Designing a Nanobody Against the NinG Protein

The target is the NinG protein of Chryseobacterium, possibly a single domain of it, with the sequence: MITAELRSKYKGRSIESLIDTLQKLVNAKVRKRDSKDGYFICISCDEMKPVQQMNAGHYFAKEFYKSVRFDLDNMHGQCVRCNKYLSANLIPYRSNLLLKIGEHRLRQLEQKAALKNFKFSRDFLIEQIEKYKHEKY

The starting nanobody, numbered sequentially along its chain, has the sequence: EVQLVESGGGLVQPGGSLTLSCAASGSTFSNYYMAWYRQAPGKKRELVAGINYKGSAYYMDSVKGRFTISRDNAKNSVYLQMNSLRAEDTAVYYCAAFSRADIGDFDYWGQGTLVTVSS

Structure prediction before any mutation:
């Protein structure tokens, strides 16, 4: 639920601009969650790598699965090689995702990803942006 | 549960070498990522080297080419070969084990072994 004041705060922003802002905030949260002491472990290849090589990689592709585009269970630290050069390397991604979040959360993610005709409302995007701007990790 | 015991620390001259060992007991060792951390006086603990359960290694830049991490799953042990030691390598070295699970749920630490690099 957002107030008229919050809606007015973002009045001049396009929906695409709000999506970009939210994606940057969620990416930062994923990068903090999945890094430790300057390194991360790639969700696909299991290699320890410097955080400079980390993408916030989507399991369900953000282009096709809008309902889970900003879902933290759908985004994990993934090295550049796996994300960009191995087409997200999804078979080992799924295996490691199951170990990381468990079967129950993975089934919930799959059910959410199956929602058809999902669209981003301005209120949804503003609410999520305010949430992540003020949330501590 | 995993218990970790480091050994091999000591006093060494600059340019010298040491091998640190970490013996693990308890749960299945082969399912853990293993790491060496170090903490110099007045500084934060920092990652030195890590190794995944398949043997792929990671090093901080300042030790690349000088340190080698390895593991022997049959002996439940991880090693840090330290060559070309420098004064700035002086620290307490800690062995750590963790799984892919969330931070804090599976972190196991040894008590540390002191390495002093001095003339």
């Amino acid at each position: 639920m957002i107030t008229a004041e919050l809606r007015s705060k973002y009045k001049g922003r396009s929906i695409e601009s709000l999506i970009d802002t939210l994606q940057k905030l969620v990416n930062a949260k994923v990068r903090k969650r999945d890094s430790k002491d300057g390194y991360f472990i790639c969700i696909s290849c299991d290699e320890m790598k410097p955080v400079q090589q980390m993408n916030a990689g989507h399991y369900f592709a953000k282009e096709f699965y809008k309902s889970v585009r900003f879902d933290l269970d759908n985004m994990h630290g993934q090295c550049v090689r796996c994300n960009k050069y191995l087409s997200a390397n999804l078979i080992p991604y799924r295996s490691n995702l199951l170990l990381k979040i468990g079967e129950h959360r993975l089934r919930q993610l799959e059910q959410k990803a199956a929602l058809k005709n999902f669209k981003f409302s301005r209120d949804f995007l503003i609410e999520q942006i305010e949430k992540y701007k003020h949330e501590k990790y | 549960e995993v218990q970790l015991v480091e050994s091999g620390g000591g006093l060494v001259q600059p340019g010298g070498s040491l091998t640190l060992s970490c013996a693990a007991s308890g749960s299945t060792f082969s399912n853990y990522y293993m790491a060496w951390y170090r903490q110099a006086p007045g500084k934060k603990r920092e990652l030195v080297a890590g190794i995944n359960y398949k043997g792929s290694a990671y090093y901080m830049d300042s030790v690349k080419g000088r340190f080698t991490i390895s593991r022997d799953n049959a002996k439940n042990s991880v090693y840090l070969q330290m060559n070309s030691l420098r004064a700035e390598d002086t620290a307490v070295y800690y062995c750590a084990a963790f799984s892919r699970a969330d931070i804090g749920d599976f972190d196991y630490w040894g008590q540390g072994t002191l390495v002093t690099v001095s003339s």

All structures and binding outcomes below are computational estimates, and none has been measured.

The first trial makes the edits Tyr33→Asn/Gly50→Ser in the binder. Tyr33, in CDR1, lies against target Ile41 and Met48 and hydrogen-bonds to Asp46, while Gly50, in CDR2, grazes target Met48. The edits are predicted to leave the binder far less potent than the starting design, and are dropped. The variant cannot be placed reliably on the target. Losing the aromatic ring or crowding a tight space could each be responsible.

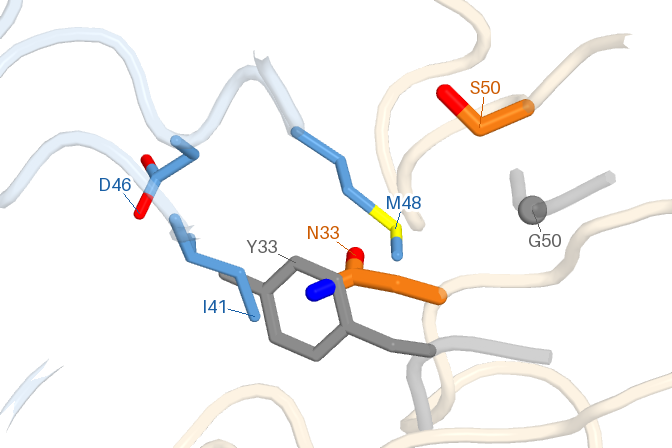
The Tyr33→Asn/Gly50→Ser edits, with old side chains in gray, new ones in orange and target Ile41, Asp46 and Met48 in blue. Here and below, any dashes link polar atoms that lie close in one sampled model; the text counts only contacts that most of the models share.

The second trial, Ile103→Asp, replaces a CDR3 residue that only brushes target Arg33 and Ser35. The variant is expected to associate more readily than the starting design and becomes the best design so far. The aspartate has no lasting partner, but binder Asp102 gains a backbone hydrogen bond with target Lys100, and binder Tyr33 trades packing against target Met48 for Asp46. A charged group may suit a largely exposed site better than a poorly buried isoleucine.

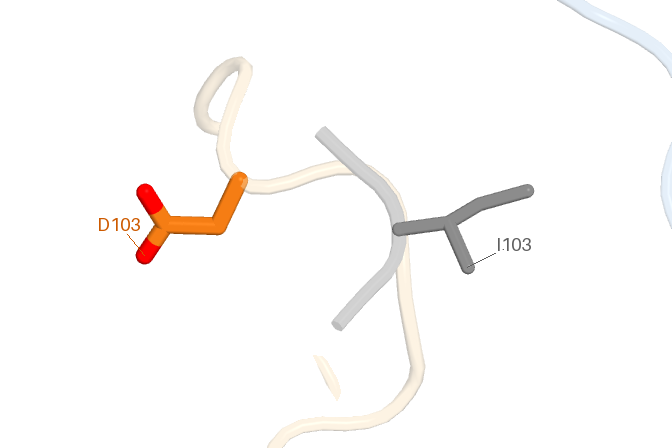
The Ile103→Asp edit, with the old binder superposed on the new pose and no target residue near enough to draw.

The third trial, Tyr58→Glu, replaces a CDR2 ring that rests on target Tyr39, Met48, Lys49 and Pro50. Affinity is estimated to be far lower than that of the best design so far, and the edit is discarded. No dependable pose emerges, probably because a carboxylate cannot cover this mostly nonpolar surface as a ring does.

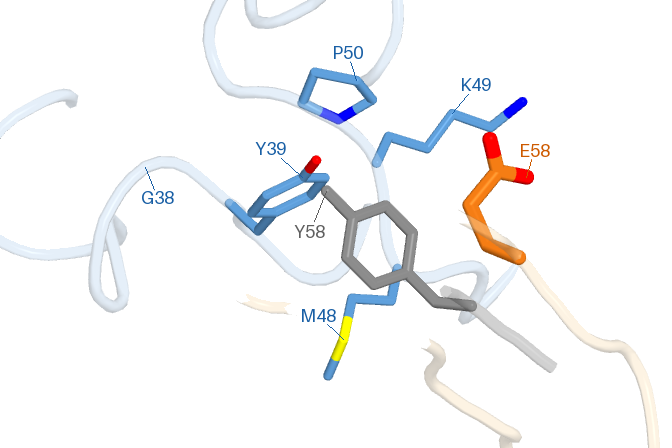
The Tyr58→Glu edit beside target Tyr39, Met48, Lys49 and Pro50.

The fourth trial makes Ser99→Thr/Arg100→Ile in CDR3. Ser99 has no stable contact, whereas Arg100 touches target Ile41 and Lys100, hydrogen-bonds to the Cys42 backbone and forms a salt bridge with Asp46. This variant is predicted to bind better and becomes the best design so far. Thr99 remains free, and Ile100 settles among target Ile41, Asn96, Leu99 and Lys100. Binder Lys54 now pairs with target Asp46, and binder Tyr33 regains target Met48. The likely benefit is added nonpolar packing with the charge pairing preserved, although neither edit is tested alone.

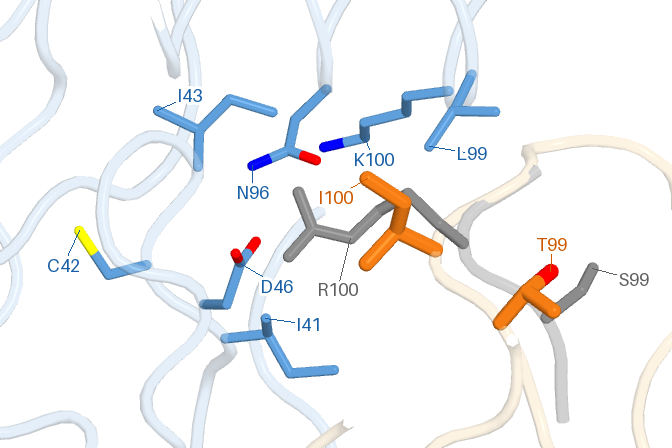
The Ser99→Thr/Arg100→Ile edits near target Ile41, Asp46, Asn96, Leu99 and Lys100.

The fifth trial, Lys54→Asn/Ile100→Tyr, changes both the CDR2 lysine paired with target Asp46 and the isoleucine beside target Ile41 and Leu99. The edits are expected to make the binder much less potent than the best design so far, and are not kept. The model finds no convincing arrangement. Asparagine cannot form the salt bridge and tyrosine may be too bulky, but their effects cannot be separated.

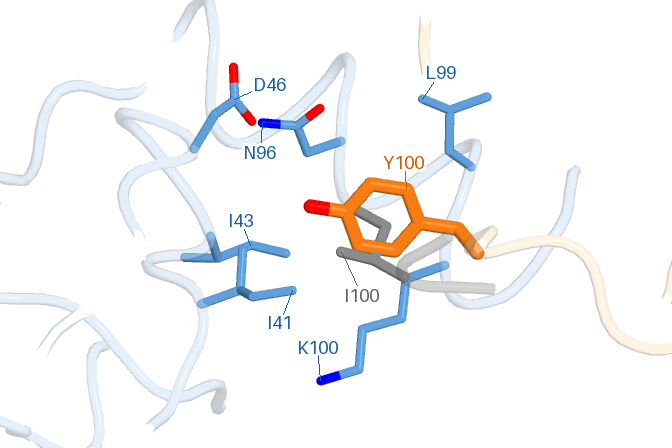
The Ile100→Tyr edit, overlaid on the earlier pose, with target Ile41, Asn96, Leu99 and Lys100.

The sixth trial makes Gly50→Asp/Asn52→Phe/Ser56→Lys in CDR2. Asn52 hydrogen-bonds to the backbone of target Asp46, while Gly50 and Ser56 skim target Met48 and Glu47, respectively. The variant is modelled to associate far less readily than the best design so far and is set aside. Its position on the target is uncertain. All three residues grow, which plausibly obstructs the close approach of CDR2.

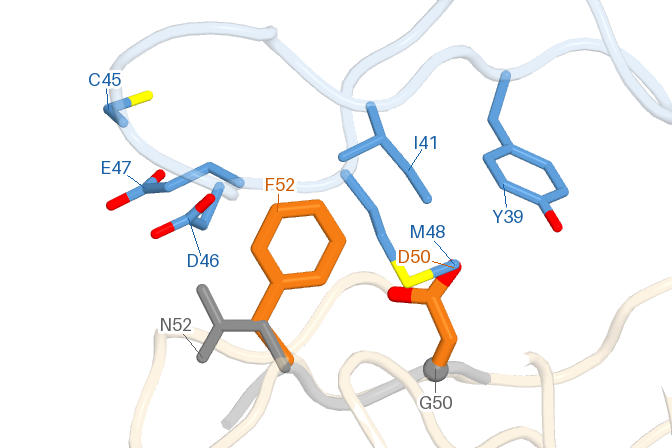
The Gly50→Asp/Asn52→Phe edits, overlaid on the earlier pose, with target Asp46, Glu47 and Met48.

The seventh trial is Ser56→Gly/Ile100→Trp/Asp107→Gly. Ser56 lightly touches target Glu47, Ile100 occupies the patch around target Ile41 and Leu99, and Asp107 of CDR3 forms a salt bridge with target Lys36. Estimated affinity falls far below that of the best design so far, which stands. Neither glycine holds a contact, Trp100 reaches target Ile43 but leaves Asn96, and binder Asp102 loses its backbone hydrogen bond. The large ring, the missing salt bridge and added flexibility may all unsettle CDR3.

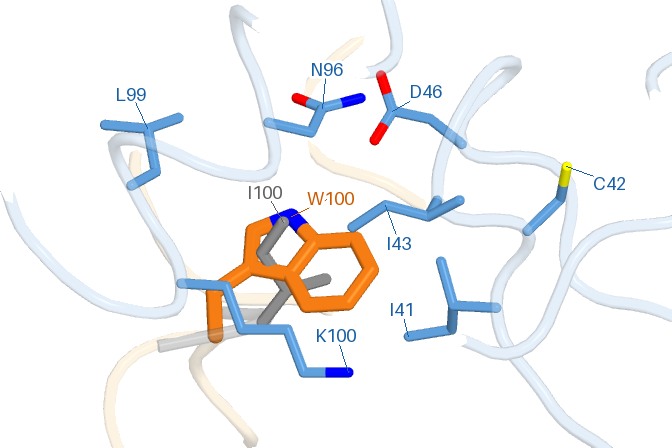
The Ile100→Trp edit among target Ile41, Ile43, Asn96, Leu99 and Lys100.

The eighth trial, Asn52→Lys, alters only the residue bonded to the backbone of target Asp46. The prediction is much worse binding than for the best design so far, so asparagine stays. Lys52 forms a salt bridge with target Asp46, but binder Lys54 loses its own, and binder Tyr53 no longer packs there. The new charge appears to displace an existing partner while sacrificing a well-placed hydrogen bond.

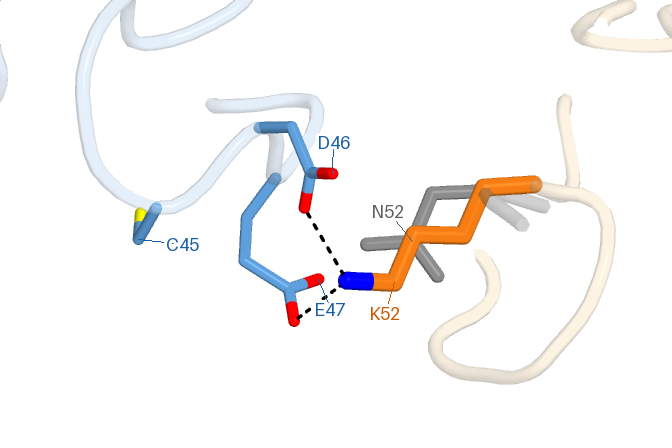
The Asn52→Lys edit beside target Cys45, Asp46 and Glu47.

The ninth trial, Asp103→Phe, replaces a CDR3 residue with no persistent contact. The edit is predicted to leave the binder about as potent as the best design so far, and is not adopted. The ring spreads over target Asp34, Ser35, Lys36, Tyr39, Phe40 and Ile41. However, binder Phe98, Ile100 and Asp102 each give up an interaction, which may cancel the gain.

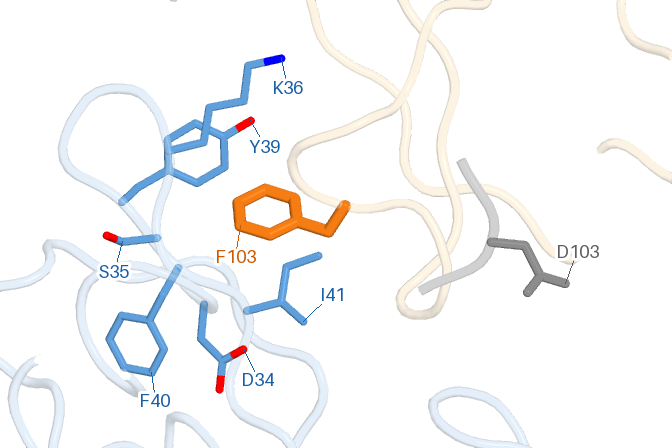
The Asp103→Phe edit, with the old binder superposed on the new pose, near target Lys36, Tyr39, Phe40 and Ile41.

The tenth trial is Tyr58→Thr/Asp102→Tyr. Tyr58 covers target Tyr39 and Met48 through Pro50, while Asp102 bonds to the backbone of target Lys100 and pairs with target Arg105. The variant is expected to associate much less readily than the best design so far and is dropped. Thr58 retains only target Met48, adding a hydrogen bond to its backbone. Tyr102 keeps the backbone bond and exchanges the salt bridge for packing against target Ile101 and Arg105. The third trial suggests that losing the Tyr58 ring contributes.

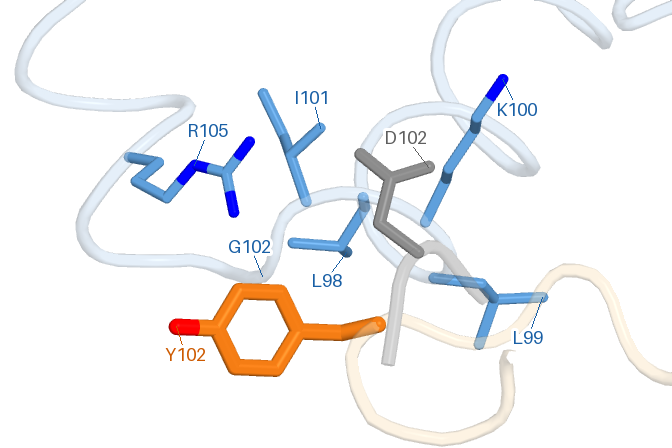
The Asp102→Tyr edit, with the old binder superposed on the new pose, near target Lys100, Ile101 and Arg105.

The eleventh trial, Asn52→Leu/Tyr58→Ile, puts aliphatic groups in place of the amide bonded to target Asp46 and the ring beside target Tyr39 and Pro50. Affinity is estimated to be far lower than that of the best design so far, and neither edit is kept. No reliable complex is obtained. Nonpolar character alone seems insufficient, since leucine's side chain cannot hydrogen-bond and isoleucine lacks a broad, flat face.

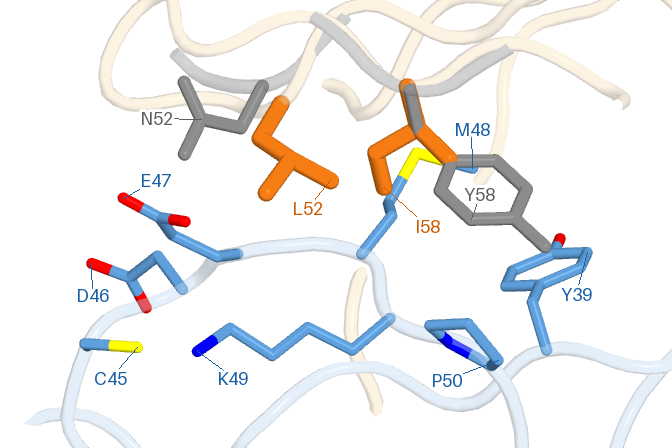
The Asn52→Leu/Tyr58→Ile edits, overlaid on the earlier pose, with target Tyr39, Asp46, Met48 and Pro50.

The twelfth trial, Lys54→Arg, exchanges the salt-bridge partner of target Asp46. This variant is predicted to bind about as well as the best design so far, and lysine remains. Arginine preserves the bridge and adds some packing, suggesting that either positive side chain serves.

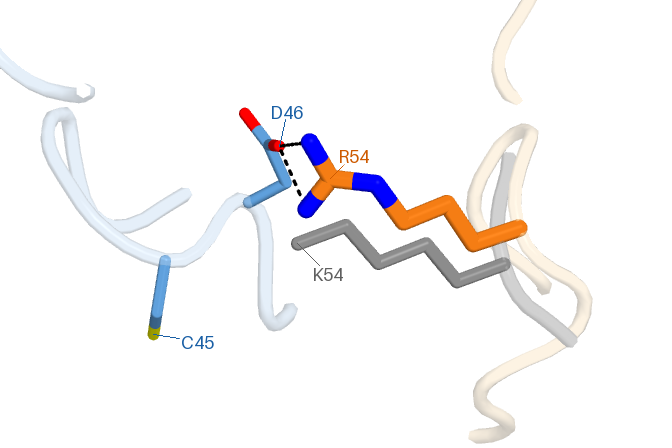
The Lys54→Arg edit beside target Cys45 and Asp46.

The thirteenth trial makes Ser56→Ala/Asp103→Phe/Gly104→Pro. Ser56 grazes target Glu47, and the two CDR3 residues have no consistent contacts. The edits are predicted to render the binder more potent, and it becomes the best design so far. Ala56 rests on target Glu47, Phe103 on target Ser35, Lys36 and Tyr39 through Ile41, and Pro104 on target Lys36. Framework Tyr37 gains a hydrogen bond to target Tyr39, although binder Ile100 and Asp102 lose some interactions. Because Phe103 alone made little difference, the gain presumably involves the alanine's packing or the proline, which may stiffen the loop around the ring.

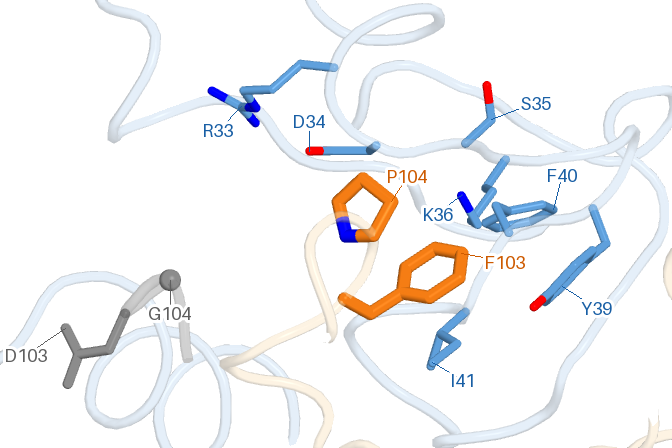
The Asp103→Phe/Gly104→Pro edits, with the old binder superposed on the new pose, near target Ser35, Lys36, Tyr39, Phe40 and Ile41.

The fourteenth trial is Tyr53→Pro/Lys54→Arg/Asp105→Asn. In CDR2, Tyr53 touches and hydrogen-bonds to target Asp46, which also pairs with binder Lys54, while Asp105 of CDR3 has no regular partner. The variant is modelled to associate about as readily as the best design so far and is not carried forward. Pro53 and Asn105 hold no contacts, Arg54 keeps the salt bridge, and binder Ile100 regains target Leu99. The Tyr53 contacts thus appear dispensable in this setting.

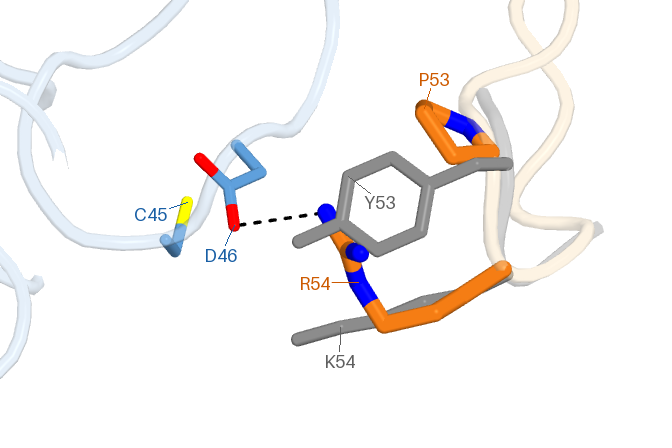
The Tyr53→Pro/Lys54→Arg edits beside target Cys45 and Asp46.

The fifteenth trial, Phe103→Ile/Phe106→Met, replaces two CDR3 rings, the first spanning target Ser35, Lys36 and Tyr39 through Ile41, the second touching Lys36. Estimated affinity is lower than that of the best design so far, and both rings stay. Met106 still meets target Lys36, but Ile103 reaches only target Asp34 and Ile41, and binder Tyr37 loses its bond to target Tyr39. Reduced coverage at position 103 is a plausible cause.

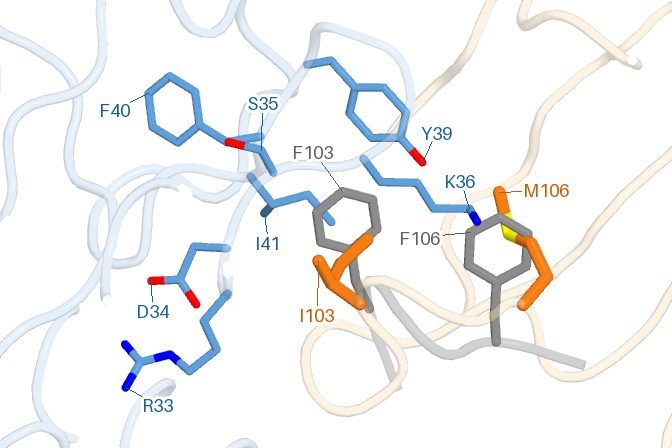
The Phe103→Ile/Phe106→Met edits near target Asp34, Lys36, Tyr39 and Ile41.

The sixteenth trial is Tyr53→Trp/Ile100→Asn/Phe106→Val. Tyr53 bonds to target Asp46, Ile100 lies against target Ile41 and Asn96 with a backbone hydrogen bond to Lys100, and Phe106 touches target Lys36. The variant is predicted to bind worse than the best design so far and is discarded. Trp53 packs without a hydrogen bond, and Val106 loses contact. Asn100 stays against target Ile41 and bonds to Asp46, which loses its salt bridge with binder Lys54. A polar residue may fit this patch poorly, though the other edits could also contribute.

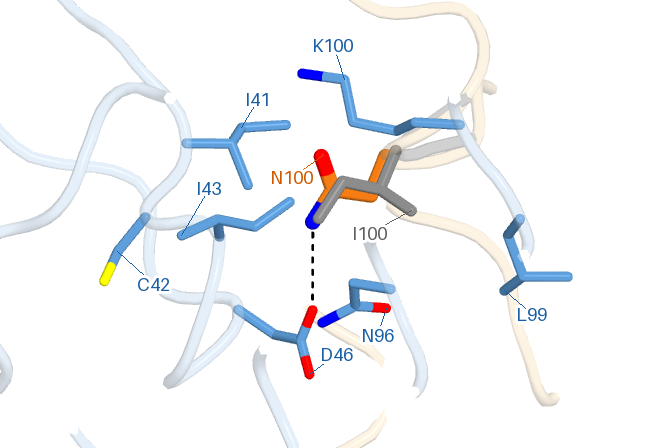
The Ile100→Asn edit among target Ile41, Asp46, Asn96 and Lys100.

The seventeenth trial makes Asn31→Ser/Lys54→Arg/Phe106→Gly. Asn31 of CDR1 has no stable contact, Lys54 pairs with target Asp46, and Phe106 meets target Lys36. Predicted potency is about equal to that of the best design so far, which is retained. Ser31 and Gly106 have no lasting partners, while Arg54 keeps the bridge and bonds to the backbone of target Cys45. Binder Pro104 gains a backbone hydrogen bond to target Lys36, so the Phe106 contact seems either minor or compensated.

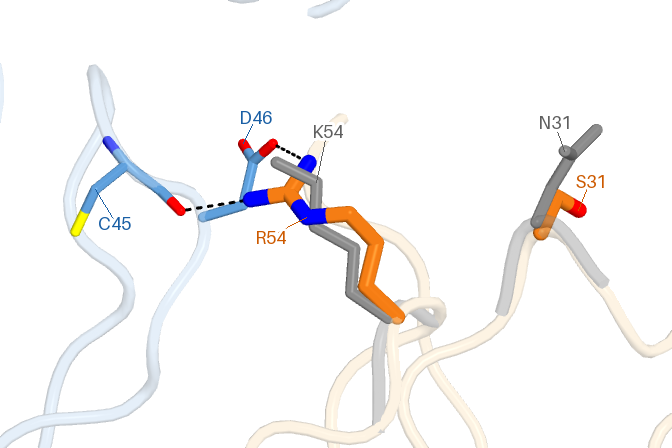
The Asn31→Ser/Lys54→Arg edits with target Cys45 and Asp46.

The eighteenth trial, Lys54→Arg/Asp105→Asn, changes the partner of target Asp46 and a CDR3 residue without a steady contact. The variant is expected to associate about as readily as the best design so far and is not adopted. The salt bridge persists, Asn105 remains free, and binder Pro104 picks up target Arg33. The chemistry that matters is probably unchanged.

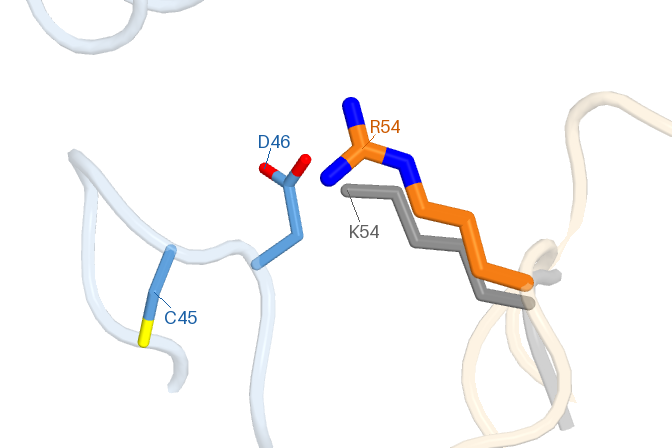
The Lys54→Arg edit near target Cys45 and Asp46.

The best design overall comes from the thirteenth trial and is predicted to bind far better than the starting nanobody. It carries Ser56→Ala/Ser99→Thr/Arg100→Ile/Ile103→Phe/Gly104→Pro, and its interface is modelled with confidence.

Its sequence is: EVQLVESGGGLVQPGGSLTLSCAASGSTFSNYYMAWYRQAPGKKRELVAGINYKGAAYYMDSVKGRFTISRDNAKNSVYLQMNSLRAEDTAVYYCAAFTIADFPDFDYWGQGTLVTVSS

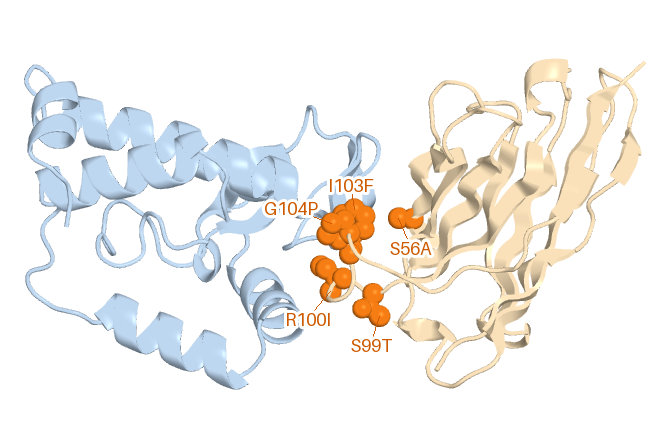
The whole final complex, with the target in pale blue, the binder in pale orange and side chains that differ from the start as orange spheres.

The predictions favor a binder that covers the target's strand residues from Tyr39 to Pro50 and surrounds Asp46 with polar partners. The clearest preferences, each supported by a single edit, are binder Tyr58 as a broad aromatic face and Asn52 as a small hydrogen-bonding group directed at the target backbone. Lysine or arginine at binder position 54 supplies the salt bridge. Binder Tyr33 also appears worth keeping, while framework Tyr37 and Leu47 contact the target but are never varied.

In CDR3, the predictions favor a medium-sized hydrophobic residue at position 100, against target Ile41, and phenylalanine followed by proline at 103 and 104, against the target loop around Lys36. These preferences rest on combined edits, as does the case for small residues at CDR2 positions 50 and 56. Binder positions 31, 53, 105 and 106 seem more tolerant. The predictions disfavor removing the ring at 58 or adding a competing positive charge at 52 and, less certainly, placing a bulky aromatic or polar residue at 100.